The site on this target, an RNase H type-1 domain-containing protein from Trifolium, posed a problem of mixed chemistry. Leucines, valines and aromatic rings lay across its helices, strands and loops, interspersed with charged side chains and exposed backbone. A binder had to cover the greasy surface without leaving polar groups buried and unpaired. All structures and binding effects described here were computed, not measured.

Target sequence: MNHRRVKWSRPTEGFVCLNVDGSLLGSTNTAGYGGLLRNIDGEFIWGFYGDAAIQSILFAEIMAIWYGLKLGWKRGFRKVLRCSDSLLSINLIKDGVTIHHCLANEIHCIRKLLENDWEVILTHTFREGNACADVLAKLGVVSDSSFVDVSPPPKELVKPL

Starting binder sequence: SAREFLRRLLQLAKDALGRHQQRYGRVDRAYANGEDPERNGQRLRETMFKINLTLEIIAAIQQFQRDLAEALAAQ

A model of the two together, with the target as the first chain:
């Protein structure tokens, strides 16, 4: 029985919000992705962006989701609210795809990450709250790199003296 | 903090602008010298588009910084 317990009645403590977006600018047929993590108070924790290997909005968004979850796990975040304005990406991840789907490998990797011992809530939101993720995705379009990390300094480097 | 994040993002955007401006200059010189005019003409258009988009990105980040300052002042 794989019925997920999705109980959203303001689980505020310990959660971080992952916002993602993808951008495809048709004049150059280039794509970029971006994402950020914020705490429940809206304070920015970490961000990233990069160019997309495939010129597709859906691929760019899937890449942003994968990087956001993978690095969130690696950095020790265990309660993640993933906010996306794409029902398609949410449904592909929840339902899975056949091995012949053009994004099968990427979706499989995300689903494997979701099997880790953490609490990840996949939710659809409208475009409000995604303005910064949109800017990051556009930075991905103009980037020369497949991935750029926009992280705060390490804790030991933040000390004033 | 959101202030530090936005400051770093702005610097990354300004660095990207600088790289595209340098690229534009190199391609513009090659084009002016008659080197591969169809390819270099296309490169000029693409690089100018990226310069303009990066300027738009910088403006958006600066607006986020103003919005953050207003929100903190209202607390």
């Amino acid at each position: 029985m794989n019925h997920r317990r999705v109980k959203w009645s303001r689980p505020t403590e310990g959660f971080v919000c992952l916002n993602v977006d993808g951008s495809l600018l048709g004049s150059t047929n280039t794509a970029g992705y971006g994402g950020l993590l914020r705490n429940i108070d809206g304070e920015f924790i970490w961000g990233f962006y990069g160019d997309a290997a495939i010129q597709s909005i859906l691929f760019a968004e899937i890449m942003a989701i994968w990087y956001g979850l993978k690095l969130g796990w690696k950095r020790g975040f265990r309660k993640v609210l993933r906010c996306s304005d794409s029902l398609l990406s949410i449904n592909l991840i929840k339902d899975g795809v056949t091995i012949h789907h053009c994004l099968a490998n990427e979706i499989h990797c995300i689903r494997k990450l979701l099997e880790n011992d953490w609490e990840v809530i996949l939710t659809h939101t409208f475009r409000e709250g995604n303005a910064c993720a949109d800017v990051l995705a556009k930075l991905g379009v103009v980037s020369d790199s497949s991935f750029v990390d926009v992280s705060p300094p390490p804790k030991e480097l933040v000390k004033p003296l | 903090s959101a202030r530090e994040f936005l400051r770093r993002l702005l610097q990354l955007a300004k660095d990207a602008l600088g790289r595209h401006q340098q690229r534009y200059g190199r391609v513009d010189r090659a084009y002016a010298n008659g080197e591969d005019p169809e390819r270099n003409g296309q490169r000029l258009r693409e690089t100018m588009f990226k310069i303009n988009l990066t300027l738009e990105i910088i403006a958006a980040i600066q607006q986020f910084q103003r919005d953050l300052a207003e929100a903190l002042a209202a607390q």

The binder was a 75-residue minibinder that met the target with two helices. Each round tested a variant of the running best, initially the starting design.

## Round 1: His20Tyr

As far as predicted binding went, His20Tyr was detrimental. His20, on the binder's first helix, had hydrogen-bonded to the backbone of target Val142, and the tyrosine variant could not be placed reliably. The longer phenol probably could not reproduce the imidazole's bonding geometry, and histidine stayed.

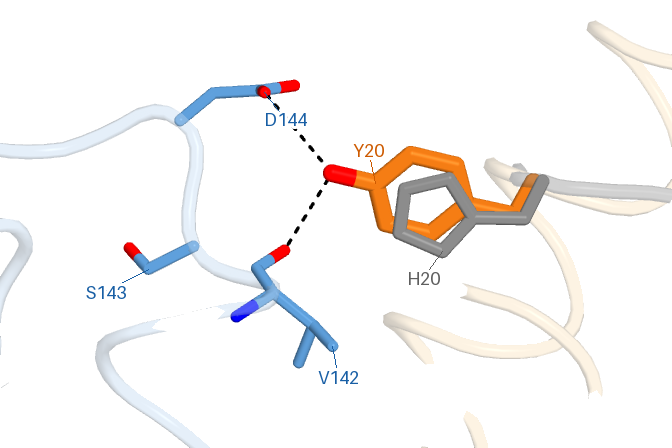
His20Tyr beside target Val142, Ser143 and Asp144, with the old side chain gray, the new one orange and target residues blue. Throughout, dashed lines are the polar contacts of just the one model drawn; the text follows the consensus of the predictions, so the two can differ.

## Round 2: Phe64Met

With Phe64Met in place, the binder was predicted to outbind the running best by a wide margin. On the second helix, methionine lay against target Ala131, Cys132 and Val135, just as phenylalanine had, while binder Glu46 gained a contact with target Thr28. A flexible thioether may have fitted these small helical residues better than a rigid ring. This variant became the running best.

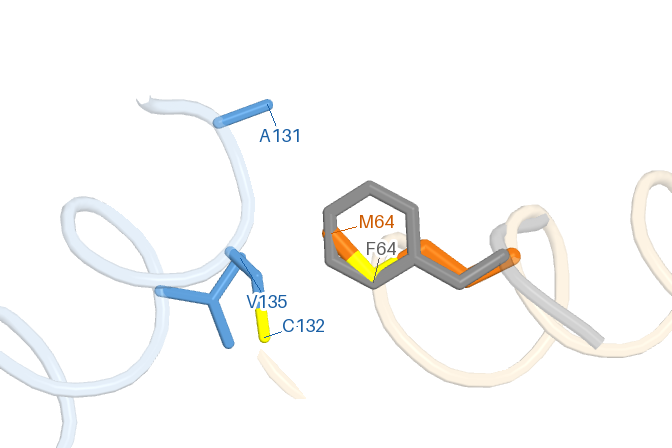
Phe64Met against target Ala131, Cys132 and Val135.

## Round 3: Leu12Tyr/Arg19Leu

In silico, Leu12Tyr/Arg19Leu lowered affinity for the target. On the first helix, tyrosine kept leucine's contacts with target Tyr49, Val148 and Val150, but position 19 gave up its salt bridge to target Asp144. Binder Glu46 also left target Thr28. The lost charge pair was a plausible cost, although the two mutations were not separated, and neither was kept.

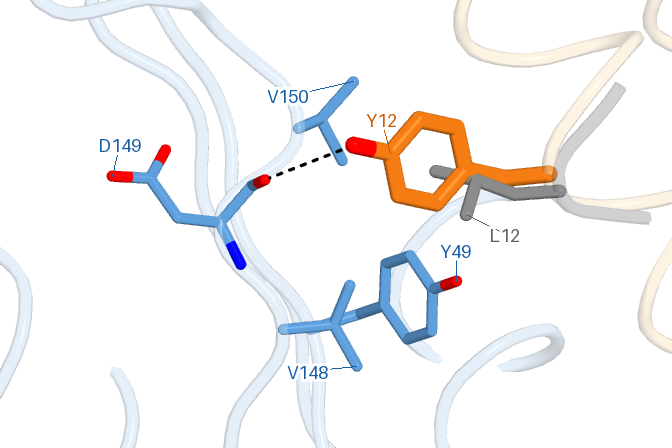
Leu12Tyr against target Tyr49, Val148, Asp149 and Val150.

## Round 4: Leu12Phe

Leu12Phe pushed predicted binding sharply downward. The ring touched the same three target residues as leucine, while target Thr28 exchanged binder Glu46 for Phe49. Those contacts hardly explained so large a drop, though an aromatic ring may have been too bulky against the target's strands.

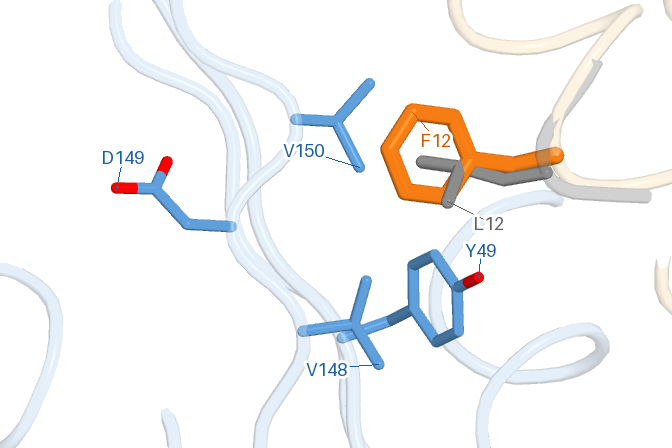
Leu12Phe against target Tyr49, Val148, Asp149 and Val150.

## Round 5: Phe5Val

With Phe5Val in place, modelled binding was far weaker than for the running best. Near the start of the first helix, Phe5 had spanned target Phe44, Gly47, Cys132 and Val150. The valine variant had no dependable binding mode, presumably because a short, branched side chain could not fill that hydrophobic patch.

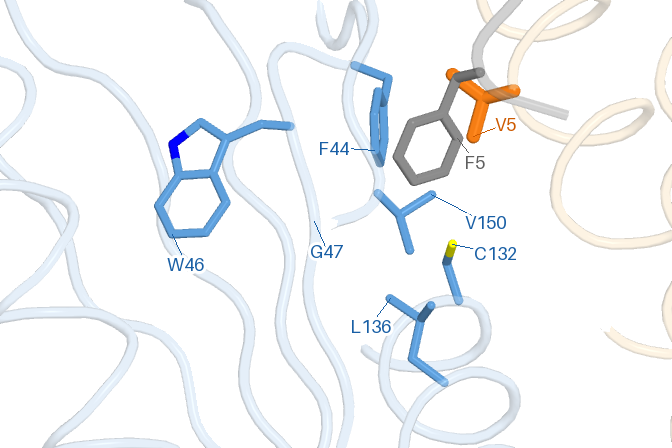
Phe5Val among target Phe44, Gly47, Cys132 and Val150.

## Round 6: Lys50Trp

For computed binding, Lys50Trp was severely detrimental. Lys50, on the second helix, had rested on target Val142, probably through its methylene groups. With tryptophan the complex was too uncertain to interpret, though the indole may have been too broad for a space that suited a slender chain.

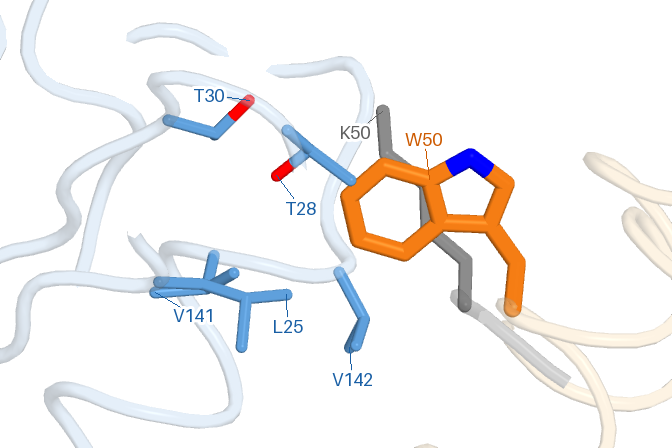
Lys50Trp near target Leu25, Thr28, Thr30 and Val142.

## Round 7: Phe5Ile

Carrying Phe5Ile, the binder was predicted to fall far short of the running best. Of the ring's four target partners, isoleucine retained only Phe44. Binder Ala2 and Leu12 lost target Phe44 and Val148, respectively, and binder Arg8 lost its hydrogen bond to the backbone of target Ser151. Although binder Phe49 gained target Thr28, the smaller side chain seemed to loosen the first helix's hold.

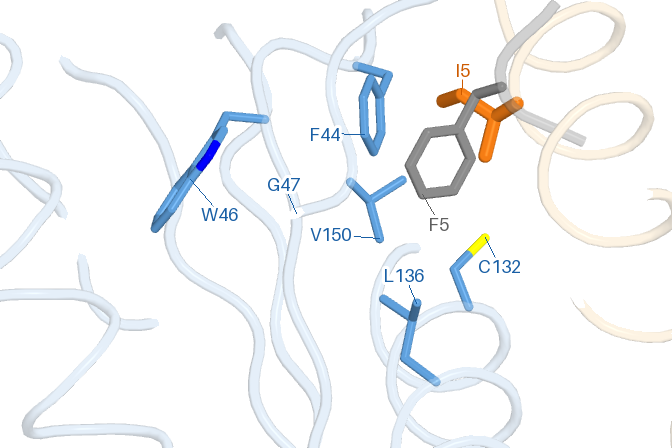
Phe5Ile among target Phe44, Gly47, Cys132 and Val150.

## Round 8: Phe5Lys/Asn33Gln

In the calculations, Phe5Lys/Asn33Gln greatly reduced affinity. No trustworthy arrangement of the complex emerged. Asn33, farther along the binder's first helix, had made no lasting target contact, so suspicion fell on putting a charge in the ring's hydrophobic patch, although the pairing left that unproven.

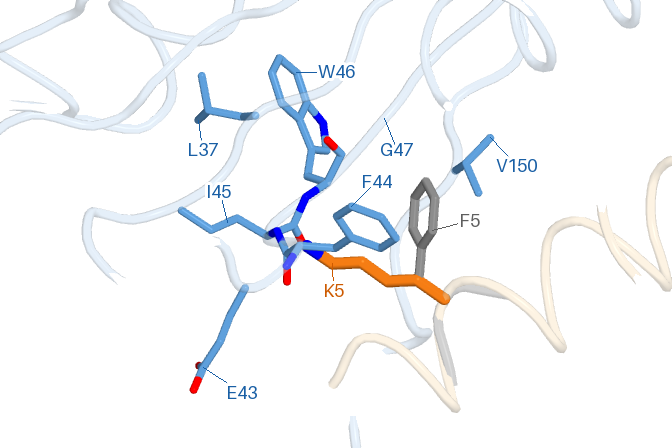
Phe5Lys, laid onto the earlier design's pose, near target Phe44, Trp46, Gly47 and Val150.

## Round 9: Phe49Ala/Lys50Gln

Phe49Ala/Lys50Gln moved expected binding downward. On the second helix, Phe49 had covered target Leu25 and Gly26, whereas alanine only grazed target Leu25, Ser27 and Thr28. Glutamine scarcely reached the lysine's partner, target Val142. Elsewhere, binder Leu53 gained target Lys138 and binder Leu12 lost target Val148. Thinner packing at either mutated position could have been responsible.

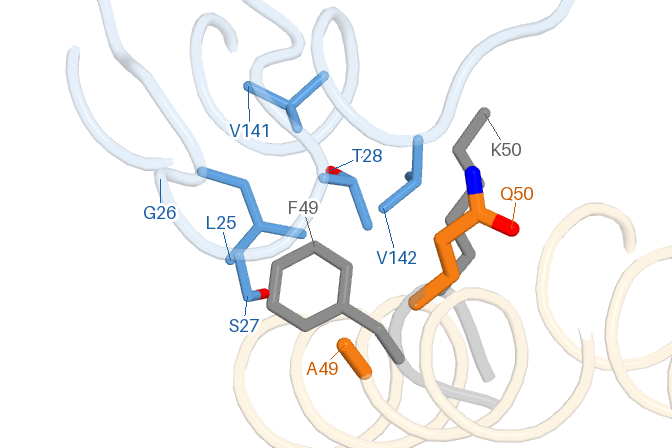
Phe49Ala/Lys50Gln near target Leu25, Gly26, Ser27, Thr28 and Val142.

## Round 10: Arg23Phe

With Arg23Phe, predicted binding was much weaker than for the running best. Arg23, on the first helix, had formed a salt bridge with Asp144 in a target loop, and phenylalanine found no consistent partner. Binder Arg8 also lost its bond to target Ser151. The acidic loop apparently favored a positive charge that the ring could not supply.

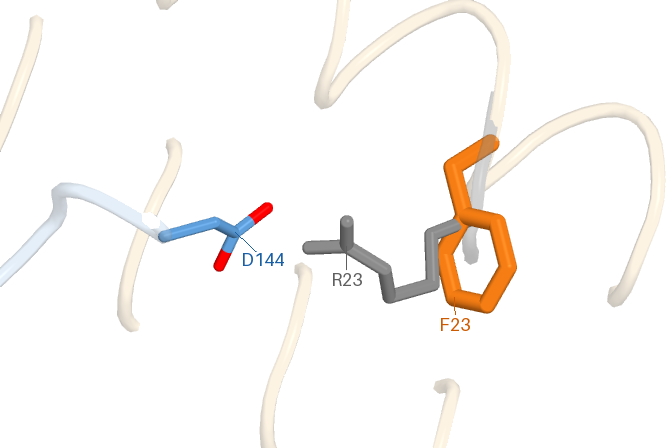
Arg23Phe near target Asp144.

## Round 11: Phe49Met/Thr54Lys

As far as modelled binding went, Phe49Met/Thr54Lys was highly detrimental. Binder Phe49 had lain on target Leu25 and Gly26, and Thr54, on the same helix, had just brushed target Val142. The variant's position was uncertain, so contacts could not distinguish losing the ring from adding a charge beside a nonpolar surface.

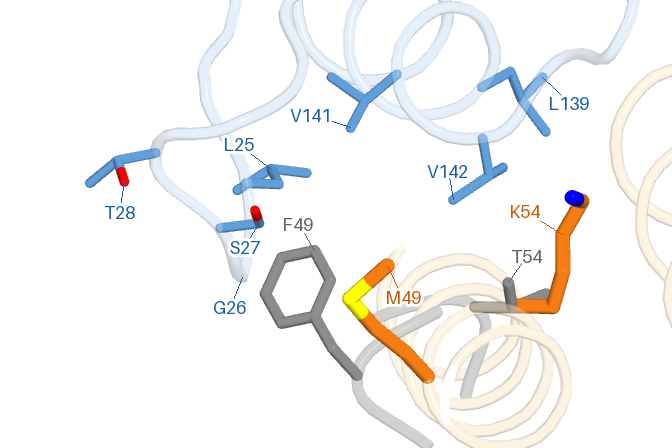
Phe49Met/Thr54Lys near target Leu25, Gly26, Leu139 and Val142.

## Round 12: Leu9Glu

With Leu9Glu, the binder was expected to underperform the running best badly. Leu9, one turn from binder Phe5, had nestled among target Leu136, Leu139 and Val150. The glutamate variant found no convincing fit, consistent with the cost of stripping water from a carboxylate to bury it among hydrocarbons.

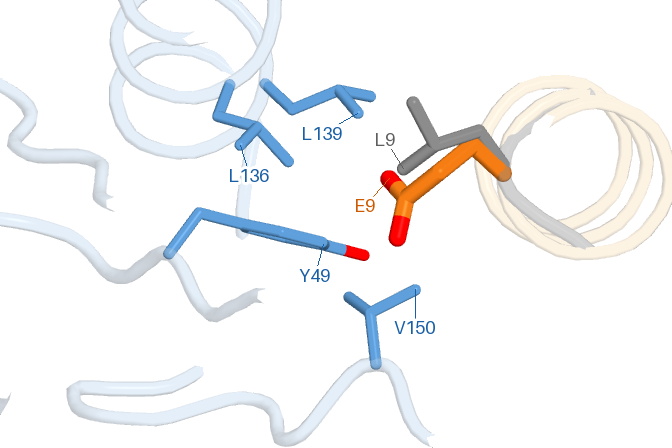
Leu9Glu, laid onto the earlier design's pose, near target Tyr49, Leu136, Leu139 and Val150.

## Round 13: Leu53Ile

In silico, Leu53Ile reduced affinity. Leu53, on the second helix, had bridged target Leu25, Val141 and Val142, and isoleucine no longer reached Val141. Since the two side chains are isomers, the position of the branch probably mattered more than hydrophobicity.

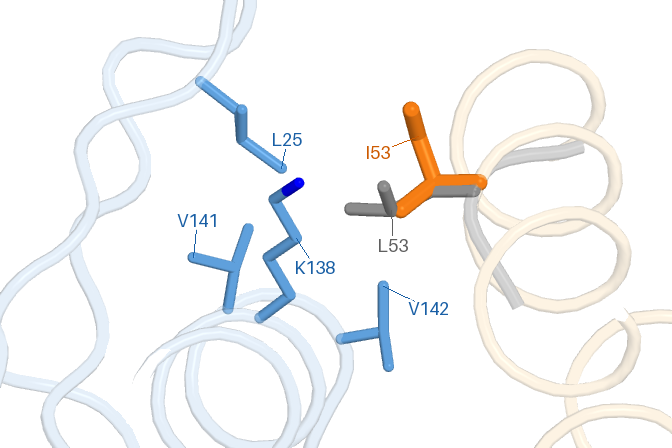
Leu53Ile against target Leu25, Lys138, Val141 and Val142.

## Round 14: Arg19Tyr

Arg19Tyr pushed computed binding downward. Tyrosine made only glancing contact with target Asp144, where arginine had formed a salt bridge, and binder Arg23 lost its own bridge to that aspartate. The two arginines, a helical turn apart, may have supported each other in holding the loop.

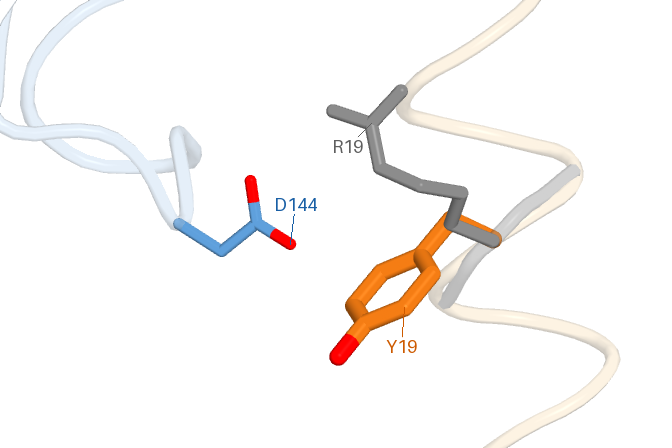
Arg19Tyr near target Asp144.

## Round 15: Leu12Asp

With Leu12Asp in place, predicted binding was stronger than for the running best. Aspartate gave up leucine's contacts with target Val148 and Val150, but stayed against target Tyr49 and hydrogen-bonded to it. Binder Arg8 switched its backbone partner from target Ser151 to Asp149, binder Phe5 traded target Gly47 for Leu136, and binder Ala2 left target Phe44. A short acceptor seemed to suit the tyrosine's hydroxyl well enough to repay the lost packing. The mutation joined Phe64Met in the running best.

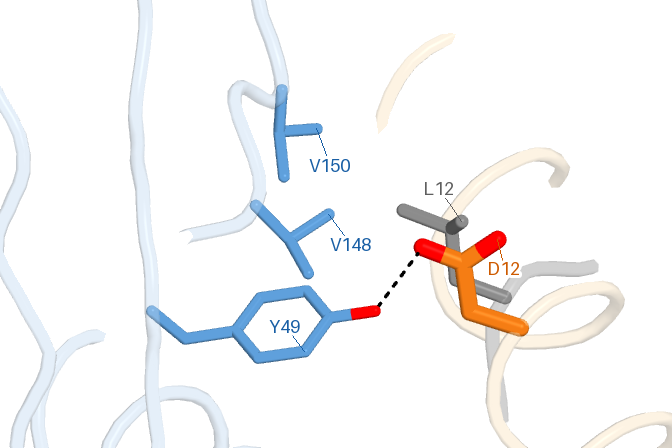
Leu12Asp beside target Tyr49, Val148 and Val150.

## Round 16: Ser1Tyr

For expected binding, Ser1Tyr was detrimental. The binder's terminal serine had made no persistent contact, whereas tyrosine settled on target Phe44, as did binder Ala2. These added contacts did not explain the decline, and serine stayed.

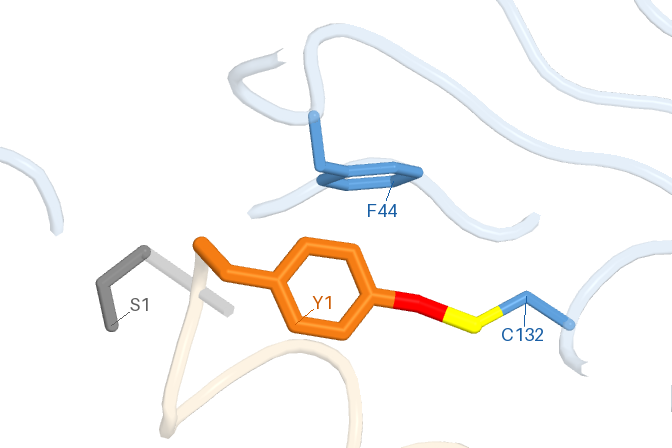
Ser1Tyr near target Phe44 and Cys132, with the old binder laid onto the new pose.

## Round 17: Phe5Leu

With Phe5Leu, the binder was predicted to underperform the running best. Phenylalanine had reached target Phe44, Cys132, Leu136 and Val150, but leucine touched only Phe44. Taken with valine and isoleucine, this suggested that the patch needed the ring's reach and flat face as well as its hydrophobicity.

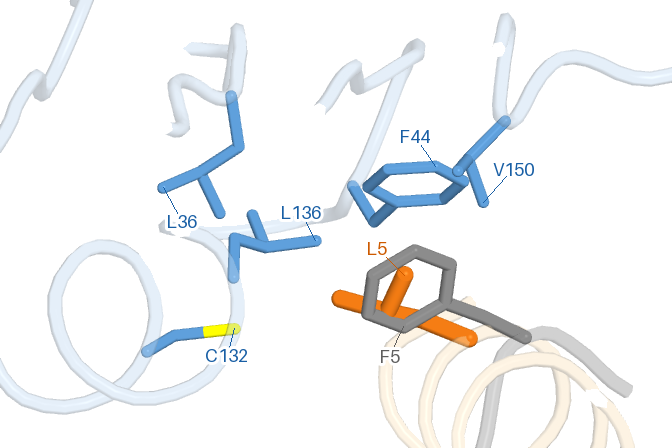
Phe5Leu among target Phe44, Cys132, Leu136 and Val150.

## Round 18: Phe49Ala/Leu68His

In the calculations, Phe49Ala/Leu68His raised affinity. Binder Phe49 had been resting on target Leu25 and Thr28, and alanine merely skimmed these and Ser27. Position 68, late in the second helix, had no regular target partner before or after. The contacts did not account for the gain, and because Phe49Ala had fared worse alongside Lys50Gln on an earlier design and neither mutation was tested alone, neither could take the credit. Both were carried forward.

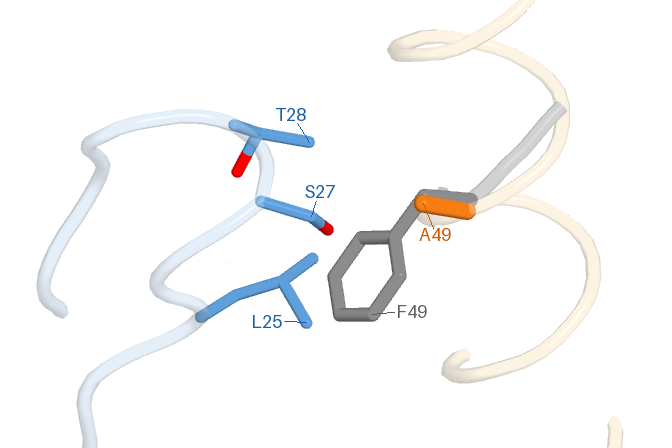
Phe49Ala near target Leu25, Ser27 and Thr28.

## Round 19: Met64Tyr

Met64Tyr drove modelled binding downward. Methionine had sat against target Ala131 and Val135, whereas tyrosine held no stable contact, and binder Ile57 lost target Val142. As with phenylalanine, a rigid ring seemed less suited to this part of the target helix, so methionine stayed.

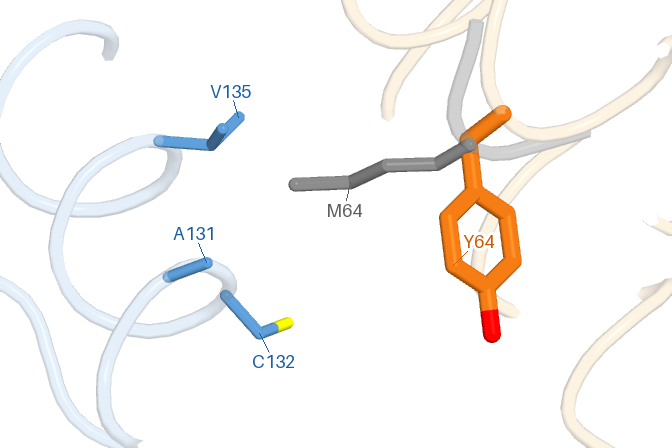
Met64Tyr near target Ala131, Cys132 and Val135.

## What the target favored

The best design was that of round 18, carrying Leu12Asp/Phe49Ala/Phe64Met/Leu68His. It was predicted to bind far better than the start, and its interface was modelled with confidence.

Final binder sequence: SAREFLRRLLQDAKDALGRHQQRYGRVDRAYANGEDPERNGQRLRETMAKINLTLEIIAAIQQMQRDHAEALAAQ

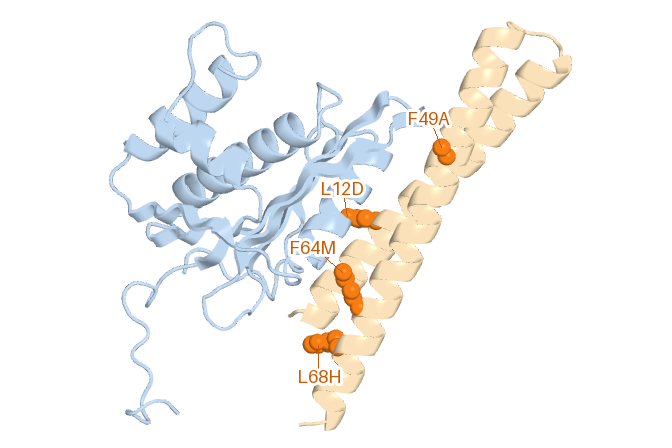
The final complex, with the target pale blue, the binder pale orange and side chains that differ from the start as orange spheres.

On the binder's first helix, the predictions favored a hydrophobic anchor followed by specific polar partners. Phe5 outdid every replacement tried, and Leu9 lay beside it in nonpolar surroundings. Position 12 did best as a short aspartate bonded to target Tyr49, and position 20 as a histidine bonded to the backbone of target Val142. Arginines were preferred at 19 and 23, near target Asp144, although only Arg19 showed that salt bridge in the final complex.

On the second helix, the predictions favored side chains of the appropriate shape: a slender lysine at 50, leucine over its isomer at 53, and flexible methionine at 64. Binder Ile57 and Ile61 completed the hydrophobic stripe but were never varied, and the ring at 49 was dispensable in at least one combination. The predictions argued against aliphatic residues at 5, charges at 5 or 9, and phenylalanine, tyrosine or tryptophan wherever they were tried at 12, 19, 20, 23, 50 and 64.